Fitting a nanobody to a helical protein surface

A helical surface that mixes aromatic, aliphatic and charged side chains poses a chemical problem. A binder must cover the oily groups without stranding the charged ones away from water. Here the target is an LpdD-like chaperone-like domain-containing protein from Bacillaceae, and the binder is a nanobody. Structures and binding effects alike are computed, not measured.

Target sequence: MVKCEITRVGEDDLILVTGGTKPHIGAIVLCTWDGIQAHVVSHGLPHHKEEKLYIELAQLWCTTFKKNVVLTGGIHIDNATKEDIEMLVNKTWESFFLLMANNKVSIIK

Starting nanobody: QVQLQESGGGLVQPGGSLRLSCAASGTSFLSNSVGWYRQAPGKERELVASINRDGIILYAESVEGRFTISRDNVKNTLYLQMNSLKPEDTAMYYCRDFRRSSWGQGTQVTVSS

The two are predicted to dock like this:
Amino acid sequence: MVKCEITRVGEDDLILVTGGTKPHIGAIVLCTWDGIQAHVVSHGLPHHKEEKLYIELAQLWCTTFKKNVVLTGGIHIDNATKEDIEMLVNKTWESFFLLMANNKVSIIK
Amino acid sequence: QVQLQESGGGLVQPGGSLRLSCAASGTSFLSNSVGWYRQAPGKERELVASINRDGIILYAESVEGRFTISRDNVKNTLYLQMNSLKPEDTAMYYCRDFRRSSWGQGTQVTVSS
């Protein structure tokens, strides 16, 4: 239901996070690592739930791997209930943590 | 409805240890991704450690090798064992259930001589 895909752009990462019934772009986040801390720039479309979540995901990636990252995509469910939203947020984190774990294994080798 | 309660914080000297606990009611911790965050004064809240439903664990680089996340399936309790504590570990520590976007009230950890 939620999918995280990564593309390497040199030493930087591009992450596409999509879910729900109709994929679209709902937010974009750039997080850059300056050697000490992460810096965030973002833009969200009118469905701003993705923006806050996507900022958190991008910041975590950037600070964990000390890499620049662009994170974008969108999550859409028509007529979402509170429970639907909570489940999507949980599935997003589950998918993202798996992507992070796989990336950490790649770094170790 | 999930209720989260952290405990185990306190004042400790550098090099000391603390064990944080997070008790949950209203849901099974074991079926969700759960974790510990911390927030130092003037800083954003940051992930310290997480464990997913399959047992895959992530640590922040700043704590790896010193902190251990675990959970007790019988007690429905999440733990953070913190060893070799440093002044920079001083923060309010929160547990989080990612499925519900639920937070606890936090427990203060202060590391100072």
């Amino acid at each position: 239901m939620v999918k995280c895909e990564i593309t390497r752009v040199g030493e930087d990462d591009l992450i596409l996070v999509t879910g729900g019934t109709k994929p679209h772009i709902g937010a974009i986040v750039l997080c850059t690592w300056d050697g000490i801390q992460a810096h965030v720039v973002s833009h969200g479309l009118p469905h701003h739930k993705e923006e806050k979540l996507y900022i958190e995901l991008a910041q975590l990636w950037c600070t964990t791997f000390k890499k620049n990252v662009v994170l974008t995509g969108g999550i859409h469910i028509d007529n979402a209930t509170k429970e639907d939203i909570e489940m999507l947020v949980n599935k997003t984190w589950e998918s993202f943590f798996l992507l992070m774990a796989n990336n950490k294994v790649s770094i170790i080798k | 409805q999930v209720q989260l309660q952290e405990s185990g914080g306190g004042l400790v000297q550098p090099g000391g240890s603390l064990r944080l606990s997070c008790a949950a009611s209203g849901t099974s911790f074991l079926s969700n991704s759960v974790g510990w965050y911390r927030q130092a004064p003037g800083k954003e809240r940051e992930l310290v450690a997480s464990i997913n439903r399959d047992g895959i664990i992530l640590y922040a680089e700043s704590v790896e090798g010193r902190f251990t996340i675990s959970r007790d399936n019988v007690k429905n309790t999440l733990y953070l064992q913190m060893n070799s504590l440093k002044p920079e570990d001083t923060a309010m520590y929160y547990c989080r259930d990612f499925r519900r976007s639920s937070w606890g009230q936090g427990t203060q950890v202060t590391v100072s001589s």

Numbering runs sequentially along each chain, not by an antibody scheme. Every step changes the nanobody and is compared with the reference, the best design so far.

Initially, the binder's Ser33 in the CDR1 loop, Ser50 and Leu58 in CDR2, and Phe98 in CDR3 gather around target Phe97. Framework Leu47 rests on target Leu60, while binder Glu64, Arg96 and Arg100 form salt bridges with target Lys104, Glu56 and Glu86, respectively.

Following the first step, histidine in place of Arg96 and tyrosine in place of Phe98, predicted binding is reduced. Arginine pairs with target Glu56, and phenylalanine lies against target Trp93 and Phe97. Mostly neutral histidine may replace that charge poorly, but the variant has no reliable pose to check.

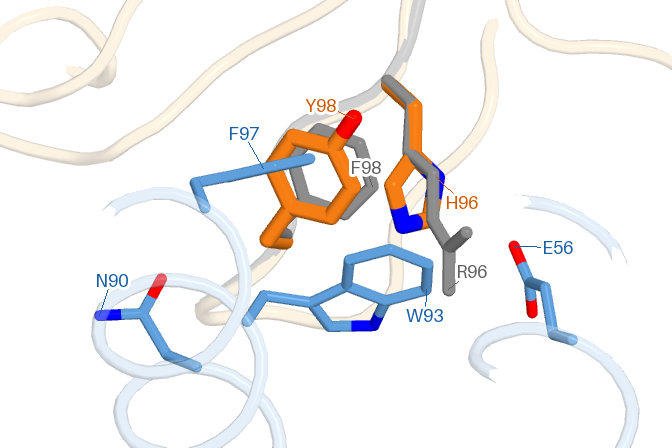
Histidine 96 and tyrosine 98 laid onto the reference pose near target Glu56, Trp93 and Phe97, with old side chains gray, new ones orange and target residues blue. These views use one predicted model apiece and draw its polar contacts as dashes; the description keeps to bonds found in a majority of the models.

After aspartate goes in place of Ile56 and tyrosine in place of Arg96, the binder is expected to hold on more loosely than the reference. Its placement becomes uncertain. Isoleucine in CDR2 only grazes target Leu98 and Ala101, nonpolar company for a carboxylate, and tyrosine cannot form arginine's salt bridge.

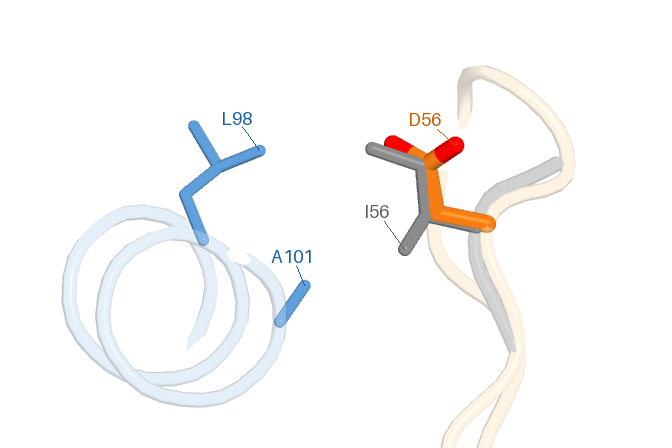
Aspartate 56 laid onto the reference pose near target Leu98 and Ala101.

Provided valine stands in place of Leu58, tyrosine in place of Arg96 and threonine in place of Ser101, the modelled hold loosens. No dependable pose emerges. Serine has no steady contact to lose, so suspicion falls on the missing charge and on valine's shorter reach toward target Phe97 and Met100.

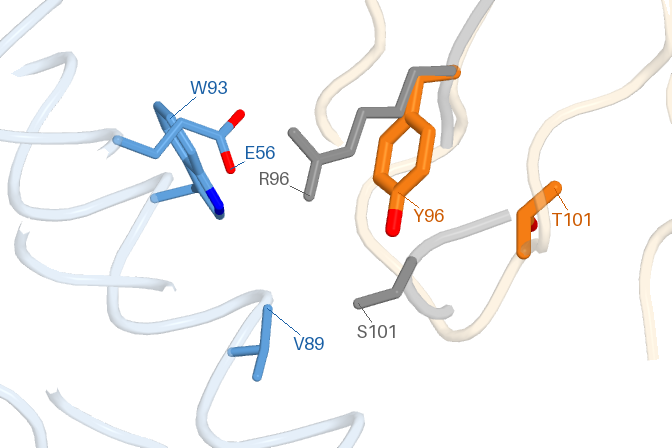
Tyrosine 96 and threonine 101 laid onto the reference pose near target Glu56, Val89 and Trp93.

Arginine in place of Ser33, with tryptophan in place of Phe98, is predicted to be strongly unfavorable for binding. Both old residues touch target Phe97, and both replacements are larger. Crowding is plausible, although the complex is too uncertain to show it.

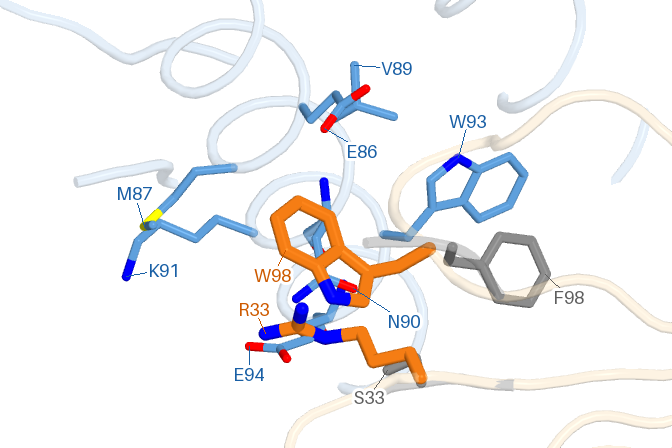
Arginine 33 and tryptophan 98 laid onto the reference pose near target Asn90, Trp93 and Glu94.

With the reference as the baseline, lysine in place of Arg96 and tyrosine in place of Phe98 lower predicted affinity. Lysine keeps the charge, yet the pose is unreliable. Target Glu56 may prefer arginine's broad guanidinium group, or tyrosine's hydroxyl may suit the aromatic patch poorly.

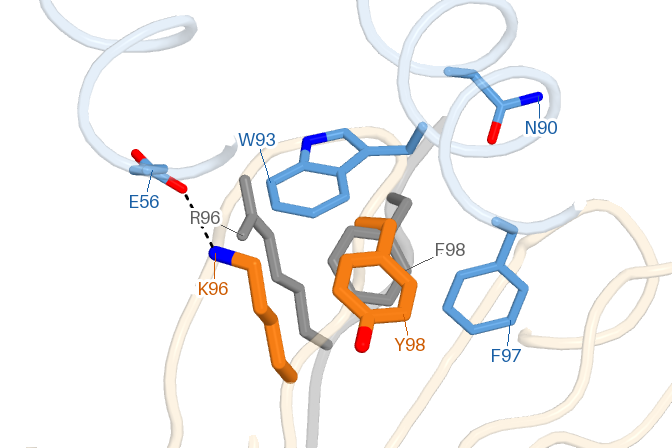
Lysine 96 and tyrosine 98 near target Glu56, Trp93 and Phe97.

Following the introduction of arginine in place of Ser31, valine in place of Ile56 and arginine in place of Phe98, computed binding is greatly reduced. The serine and isoleucine only brush the target, so trading a packed ring for a long cation is the likeliest cause. No trustworthy pose confirms this.

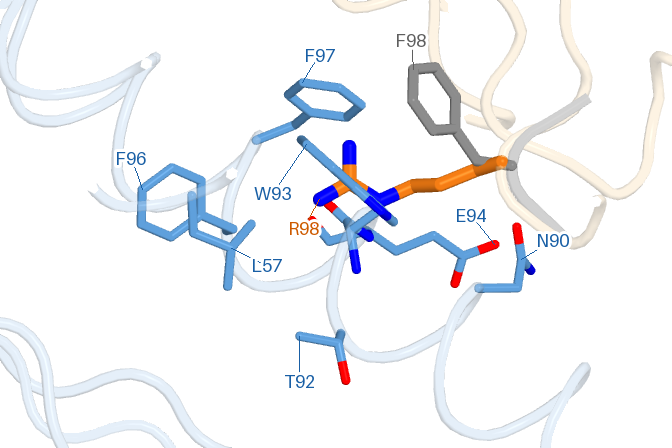
Arginine 98 laid onto the reference pose near target Trp93, Glu94 and Phe97.

After asparagine goes in place of Ser33 and lysine in place of Arg96, the predicted grip is looser than the reference's, with no settled pose. Asparagine brings a polar amide to where serine meets target Phe97. Every variant lacking Arg96 has lost ground, though always alongside another change.

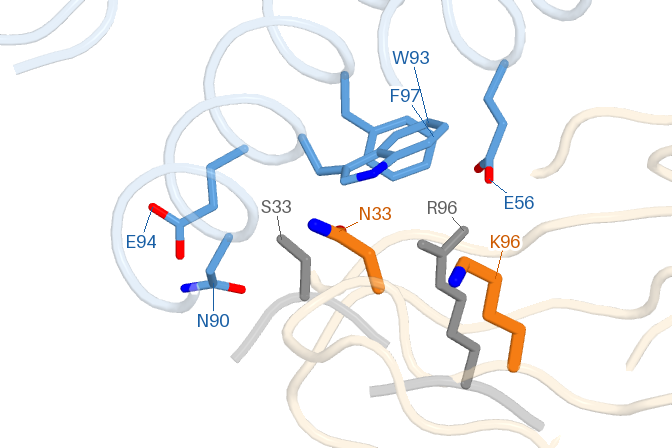
Asparagine 33 and lysine 96 near target Glu56, Glu94 and Phe97.

Provided alanine is in place of Asn52, lysine in place of Arg53 and tyrosine in place of Phe98, the hold is expected to loosen. The pose is again doubtful. These CDR2 residues make little contact, and binder Arg96 is intact, which adds to the suspicion against tyrosine beside target Trp93.

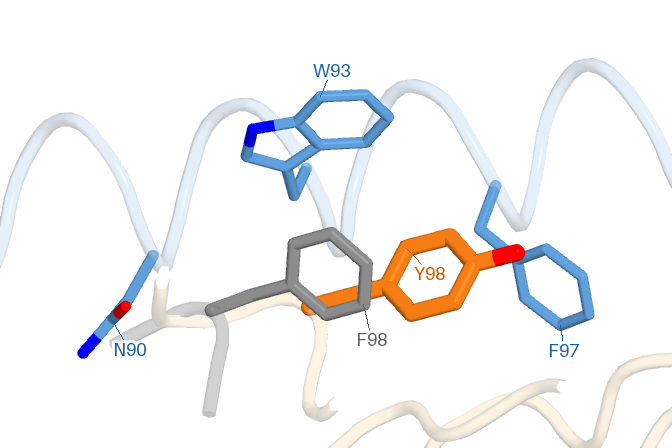
Tyrosine 98 near target Asn90, Trp93 and Phe97.

Threonine in place of Ser31, with histidine in place of Ser33, is roughly neutral for predicted binding. Threonine loses serine's faint contact with target Glu94, while histidine packs against both Glu94 and Phe97. Position 33 can therefore accommodate a ring. The starting design remains the reference.

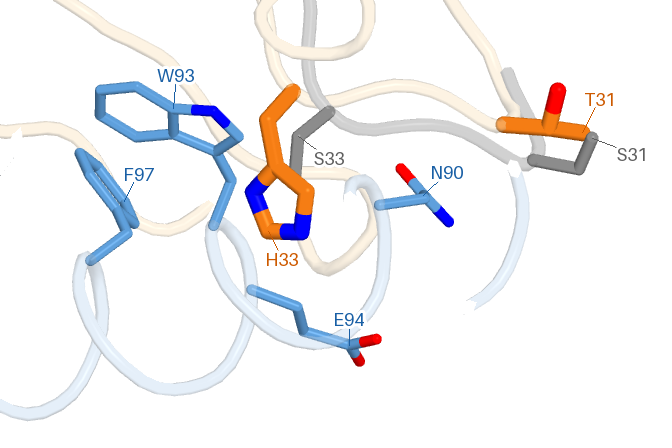
Threonine 31 and histidine 33 near target Trp93, Glu94 and Phe97.

Against that baseline, valine in place of Ser33 and isoleucine in place of Leu58 raise predicted affinity greatly. Valine meets target Glu94 as well as Phe97, and isoleucine adds target Ala101 to leucine's contacts with Phe97 and Met100. These branched, nonpolar side chains probably fit the exposed ring well.

The pose also shifts. Binder Asn32 reaches target Glu94, framework Tyr37 meets target Leu60, and framework Glu44 hydrogen-bonds to the backbone of target Ala38. Binder Phe98 leaves target Phe97 but stays on Trp93. Both changes are carried forward, and they share the credit.

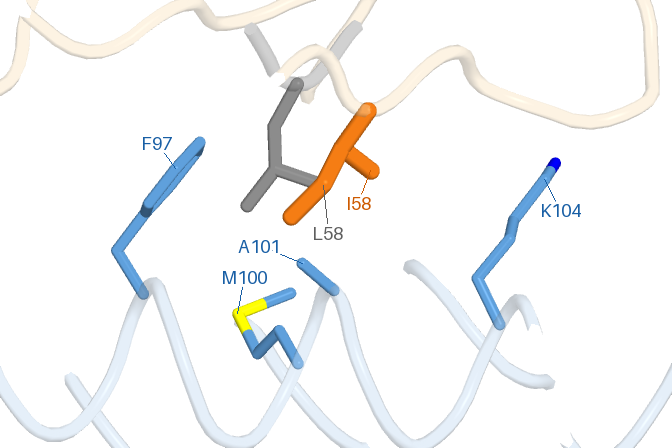
Isoleucine 58 near target Phe97, Met100, Ala101 and Lys104.

Following a step with isoleucine in place of Val33, methionine in place of Ile57 and alanine in place of Phe98, modelled binding is essentially unaltered. Isoleucine 33 keeps target Phe97 and exchanges Glu94 for Trp93, while methionine makes no steady contact. Alanine still touches Trp93, though the backbone hydrogen bond to it disappears. A ring at position 98 now seems dispensable, but the reference stays.

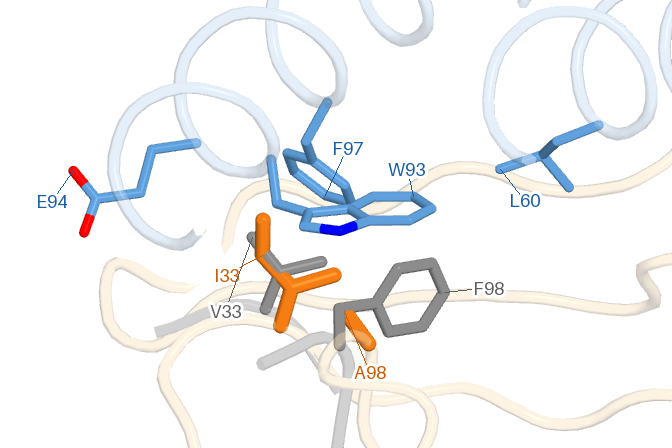
Isoleucine 33 and alanine 98 near target Trp93, Glu94 and Phe97.

After threonine goes in place of Ser28 and asparagine in place of Phe98, the binder is predicted to hold on more tightly than the reference. Position 28 makes no steady contact either way. Asparagine preserves both the packing and the backbone hydrogen bond to target Trp93, while binder Arg96 stops touching that ring. These contacts do not explain the gain. This variant becomes the reference.

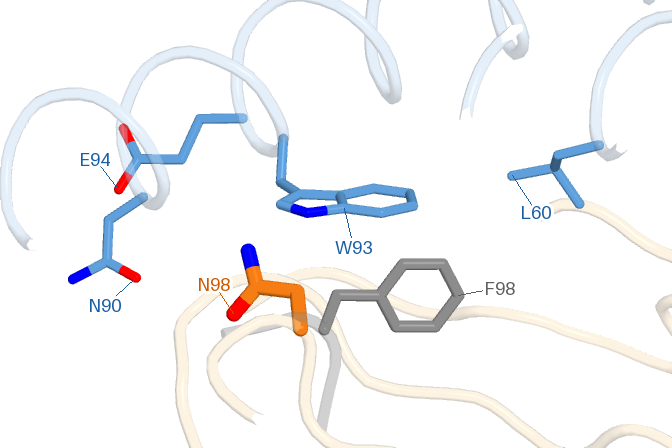
Asparagine 98 near target Leu60, Asn90, Trp93 and Glu94.

Provided tyrosine is in place of Ile56, tryptophan in place of Tyr59 and glutamine in place of Arg99, the computed hold loosens sharply. Yet tyrosine adds target Leu98 to its Phe97 contact, and tryptophan keeps the backbone hydrogen bond to target Lys104. Glutamine, where arginine rests on target Asn90, hydrogen-bonds to that residue's backbone and to Glu94. The loss is unexplained, and more contact need not mean a better fit.

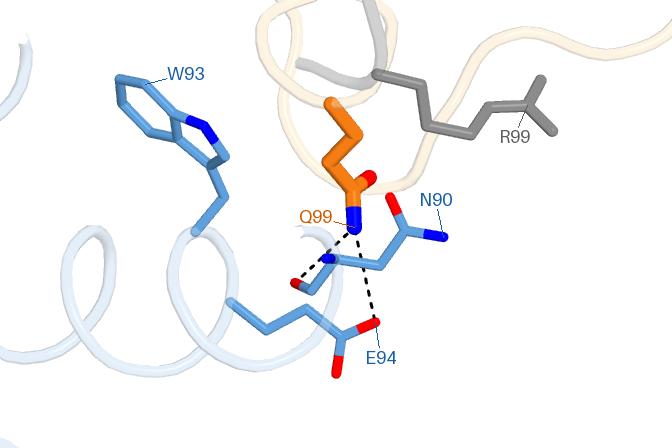
Glutamine 99 near target Asn90, Trp93 and Glu94.

Lysine in place of Val33, arginine in place of Asn52 and valine in place of Ile58 are together expected to be highly unfavorable. All the old residues touch target Phe97. Putting long, charged side chains around that ring while shortening its nonpolar cover probably spoils the fit, and no credible pose remains.

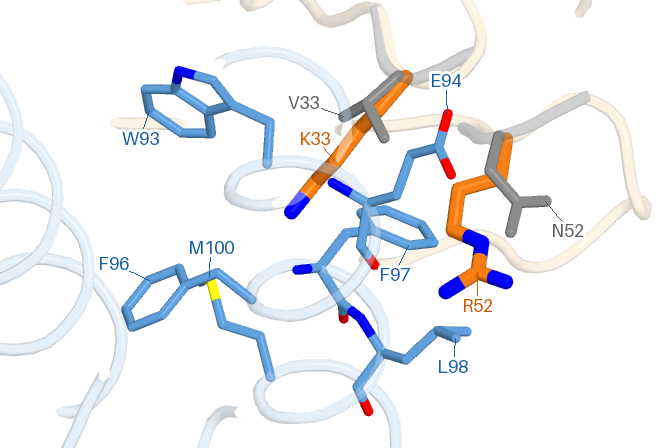
Lysine 33 and arginine 52 laid onto the reference pose near target Trp93, Glu94 and Phe97.

Relative to the reference, arginine in place of Ile58 and methionine in place of Asn98 lower predicted affinity steeply. The binder cannot be placed reliably. Arginine brings charge to the oily patch of target Phe97, Met100 and Ala101, a likely penalty, though methionine's effect beside Trp93 cannot be separated.

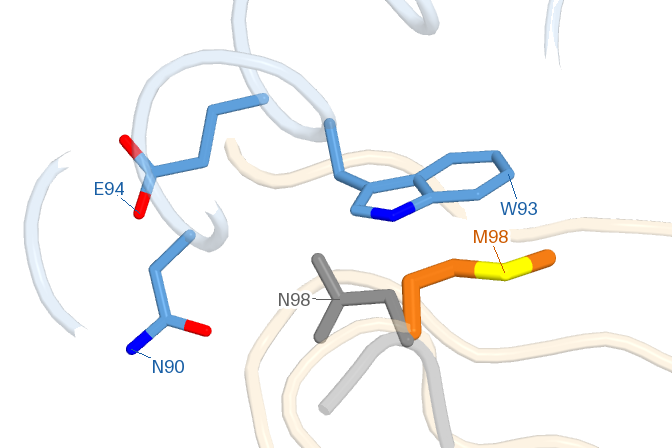
Methionine 98 laid onto the reference pose near target Asn90, Trp93 and Glu94.

Following the introduction of tyrosine in place of Ser50 and aspartate in place of Asn98, predicted binding is much reduced. Tyrosine spans target Leu60 and Phe97, where serine touches only Phe97. Aspartate stays on target Trp93 but loses the backbone hydrogen bond. Either tyrosine's bulk or a negative charge near target Glu94 could be responsible.

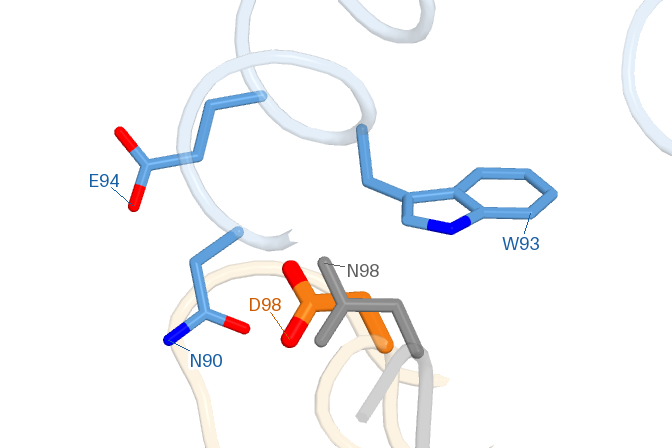
Aspartate 98 near target Asn90, Trp93 and Glu94.

After isoleucine goes in place of Phe29, asparagine in place of Arg99 and glycine in place of Ser101, the modelled grip is tighter than the reference's. Positions 29 and 101 have no steady contact before or after. Asparagine turns arginine's packing on target Asn90 into a hydrogen bond, a pairing of amides that may help. Binder Val33 gains target Trp93 and framework Glu46 pairs with target Lys66, while binder Asn32 and Ser50 let go of Glu94 and Phe97. All three changes enter the reference.

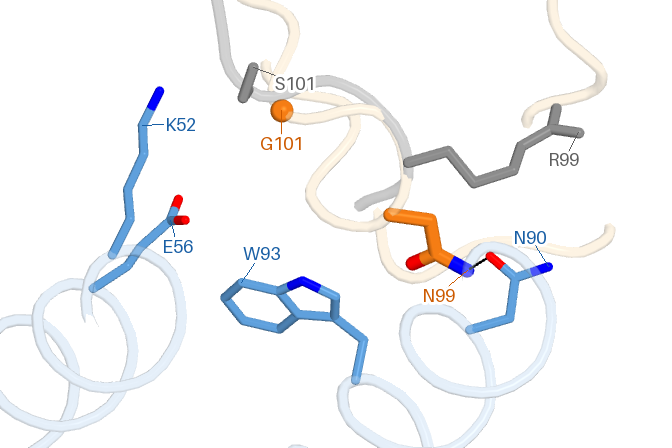
Asparagine 99 and glycine 101 near target Glu56, Asn90 and Trp93.

Provided methionine is in place of Ile51, asparagine in place of Arg53 and tyrosine in place of Ile58, the hold is predicted to loosen greatly. Methionine makes no steady contact, and asparagine gains a hydrogen bond to target Glu94. Tyrosine keeps target Met100 and Ala101 but leaves Phe97 for Thr64 and Lys104. Binder Tyr37, Glu46 and Asn52 lose their partners as other contacts form, suggesting that the larger ring unseats the interface.

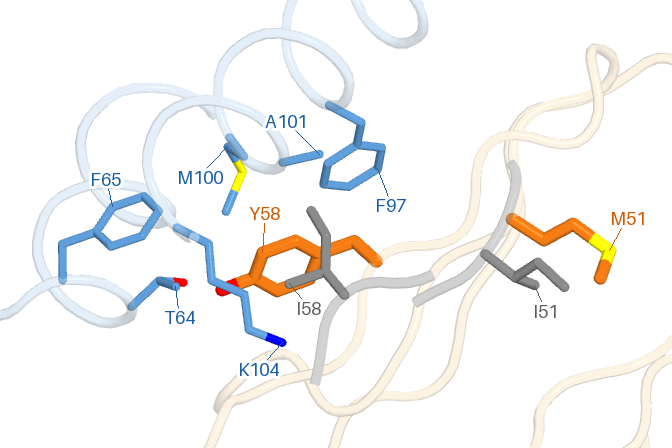
Methionine 51 and tyrosine 58 near target Thr64, Phe97, Met100 and Lys104.

Lysine in place of Arg53, with phenylalanine in place of Asn98, is computed to be unfavorable. Lysine packs against target Glu94, which arginine only skims. Phenylalanine retains asparagine's contacts with target Trp93 and adds Leu60. The contacts give no reason for the decline, but it agrees with the earlier gain when asparagine replaced phenylalanine.

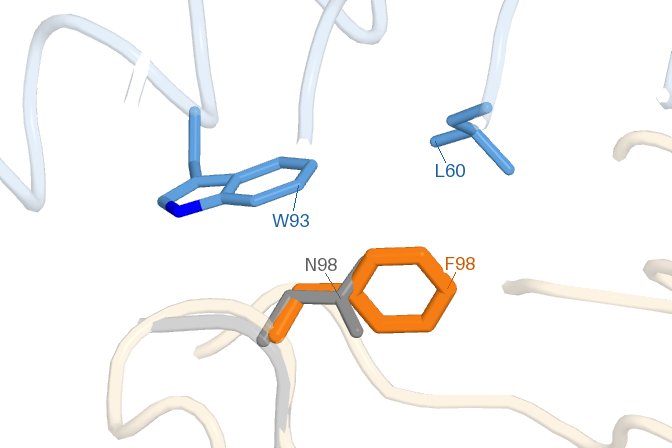
Phenylalanine 98 near target Leu60 and Trp93.

The best design overall is thus the current reference, carrying Thr28, Ile29, Val33, Ile58, Asn98, Asn99 and Gly101. It has a confidently modelled interface and is predicted to bind far better than the start.

Final nanobody: QVQLQESGGGLVQPGGSLRLSCAASGTTILSNVVGWYRQAPGKERELVASINRDGIIIYAESVEGRFTISRDNVKNTLYLQMNSLKPEDTAMYYCRDNNRGSWGQGTQVTVSS

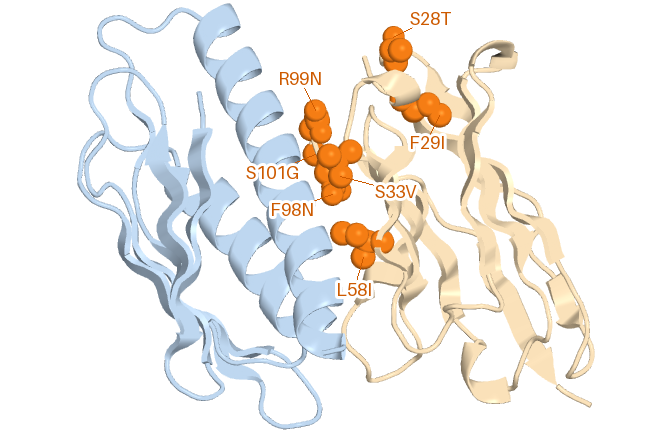
The final complex, target pale blue and binder pale orange, with side chains that differ from the start as orange spheres.

The predictions favor compact nonpolar cover for target Phe97 and its neighbors Trp93, Met100 and Ala101, supplied by valine at binder position 33 and isoleucine at 58. Binder Asn52 and Ile56 also line Phe97, while framework Tyr37 and Leu47 cover target Leu60. In CDR3 they favor small neutral amides at 98 and 99, facing target Trp93 and Asn90. Around the rim they favor keeping complementary charges: binder Arg96 for target Glu56, binder Glu46 for target Lys66, and binder Glu64 for target Lys104.

Since changes always come in groups, these preferences are inferences. The predictions argue against charged side chains at binder positions 33, 58 and 98, against tyrosine at 50, 56 or 58, and against giving up Arg96.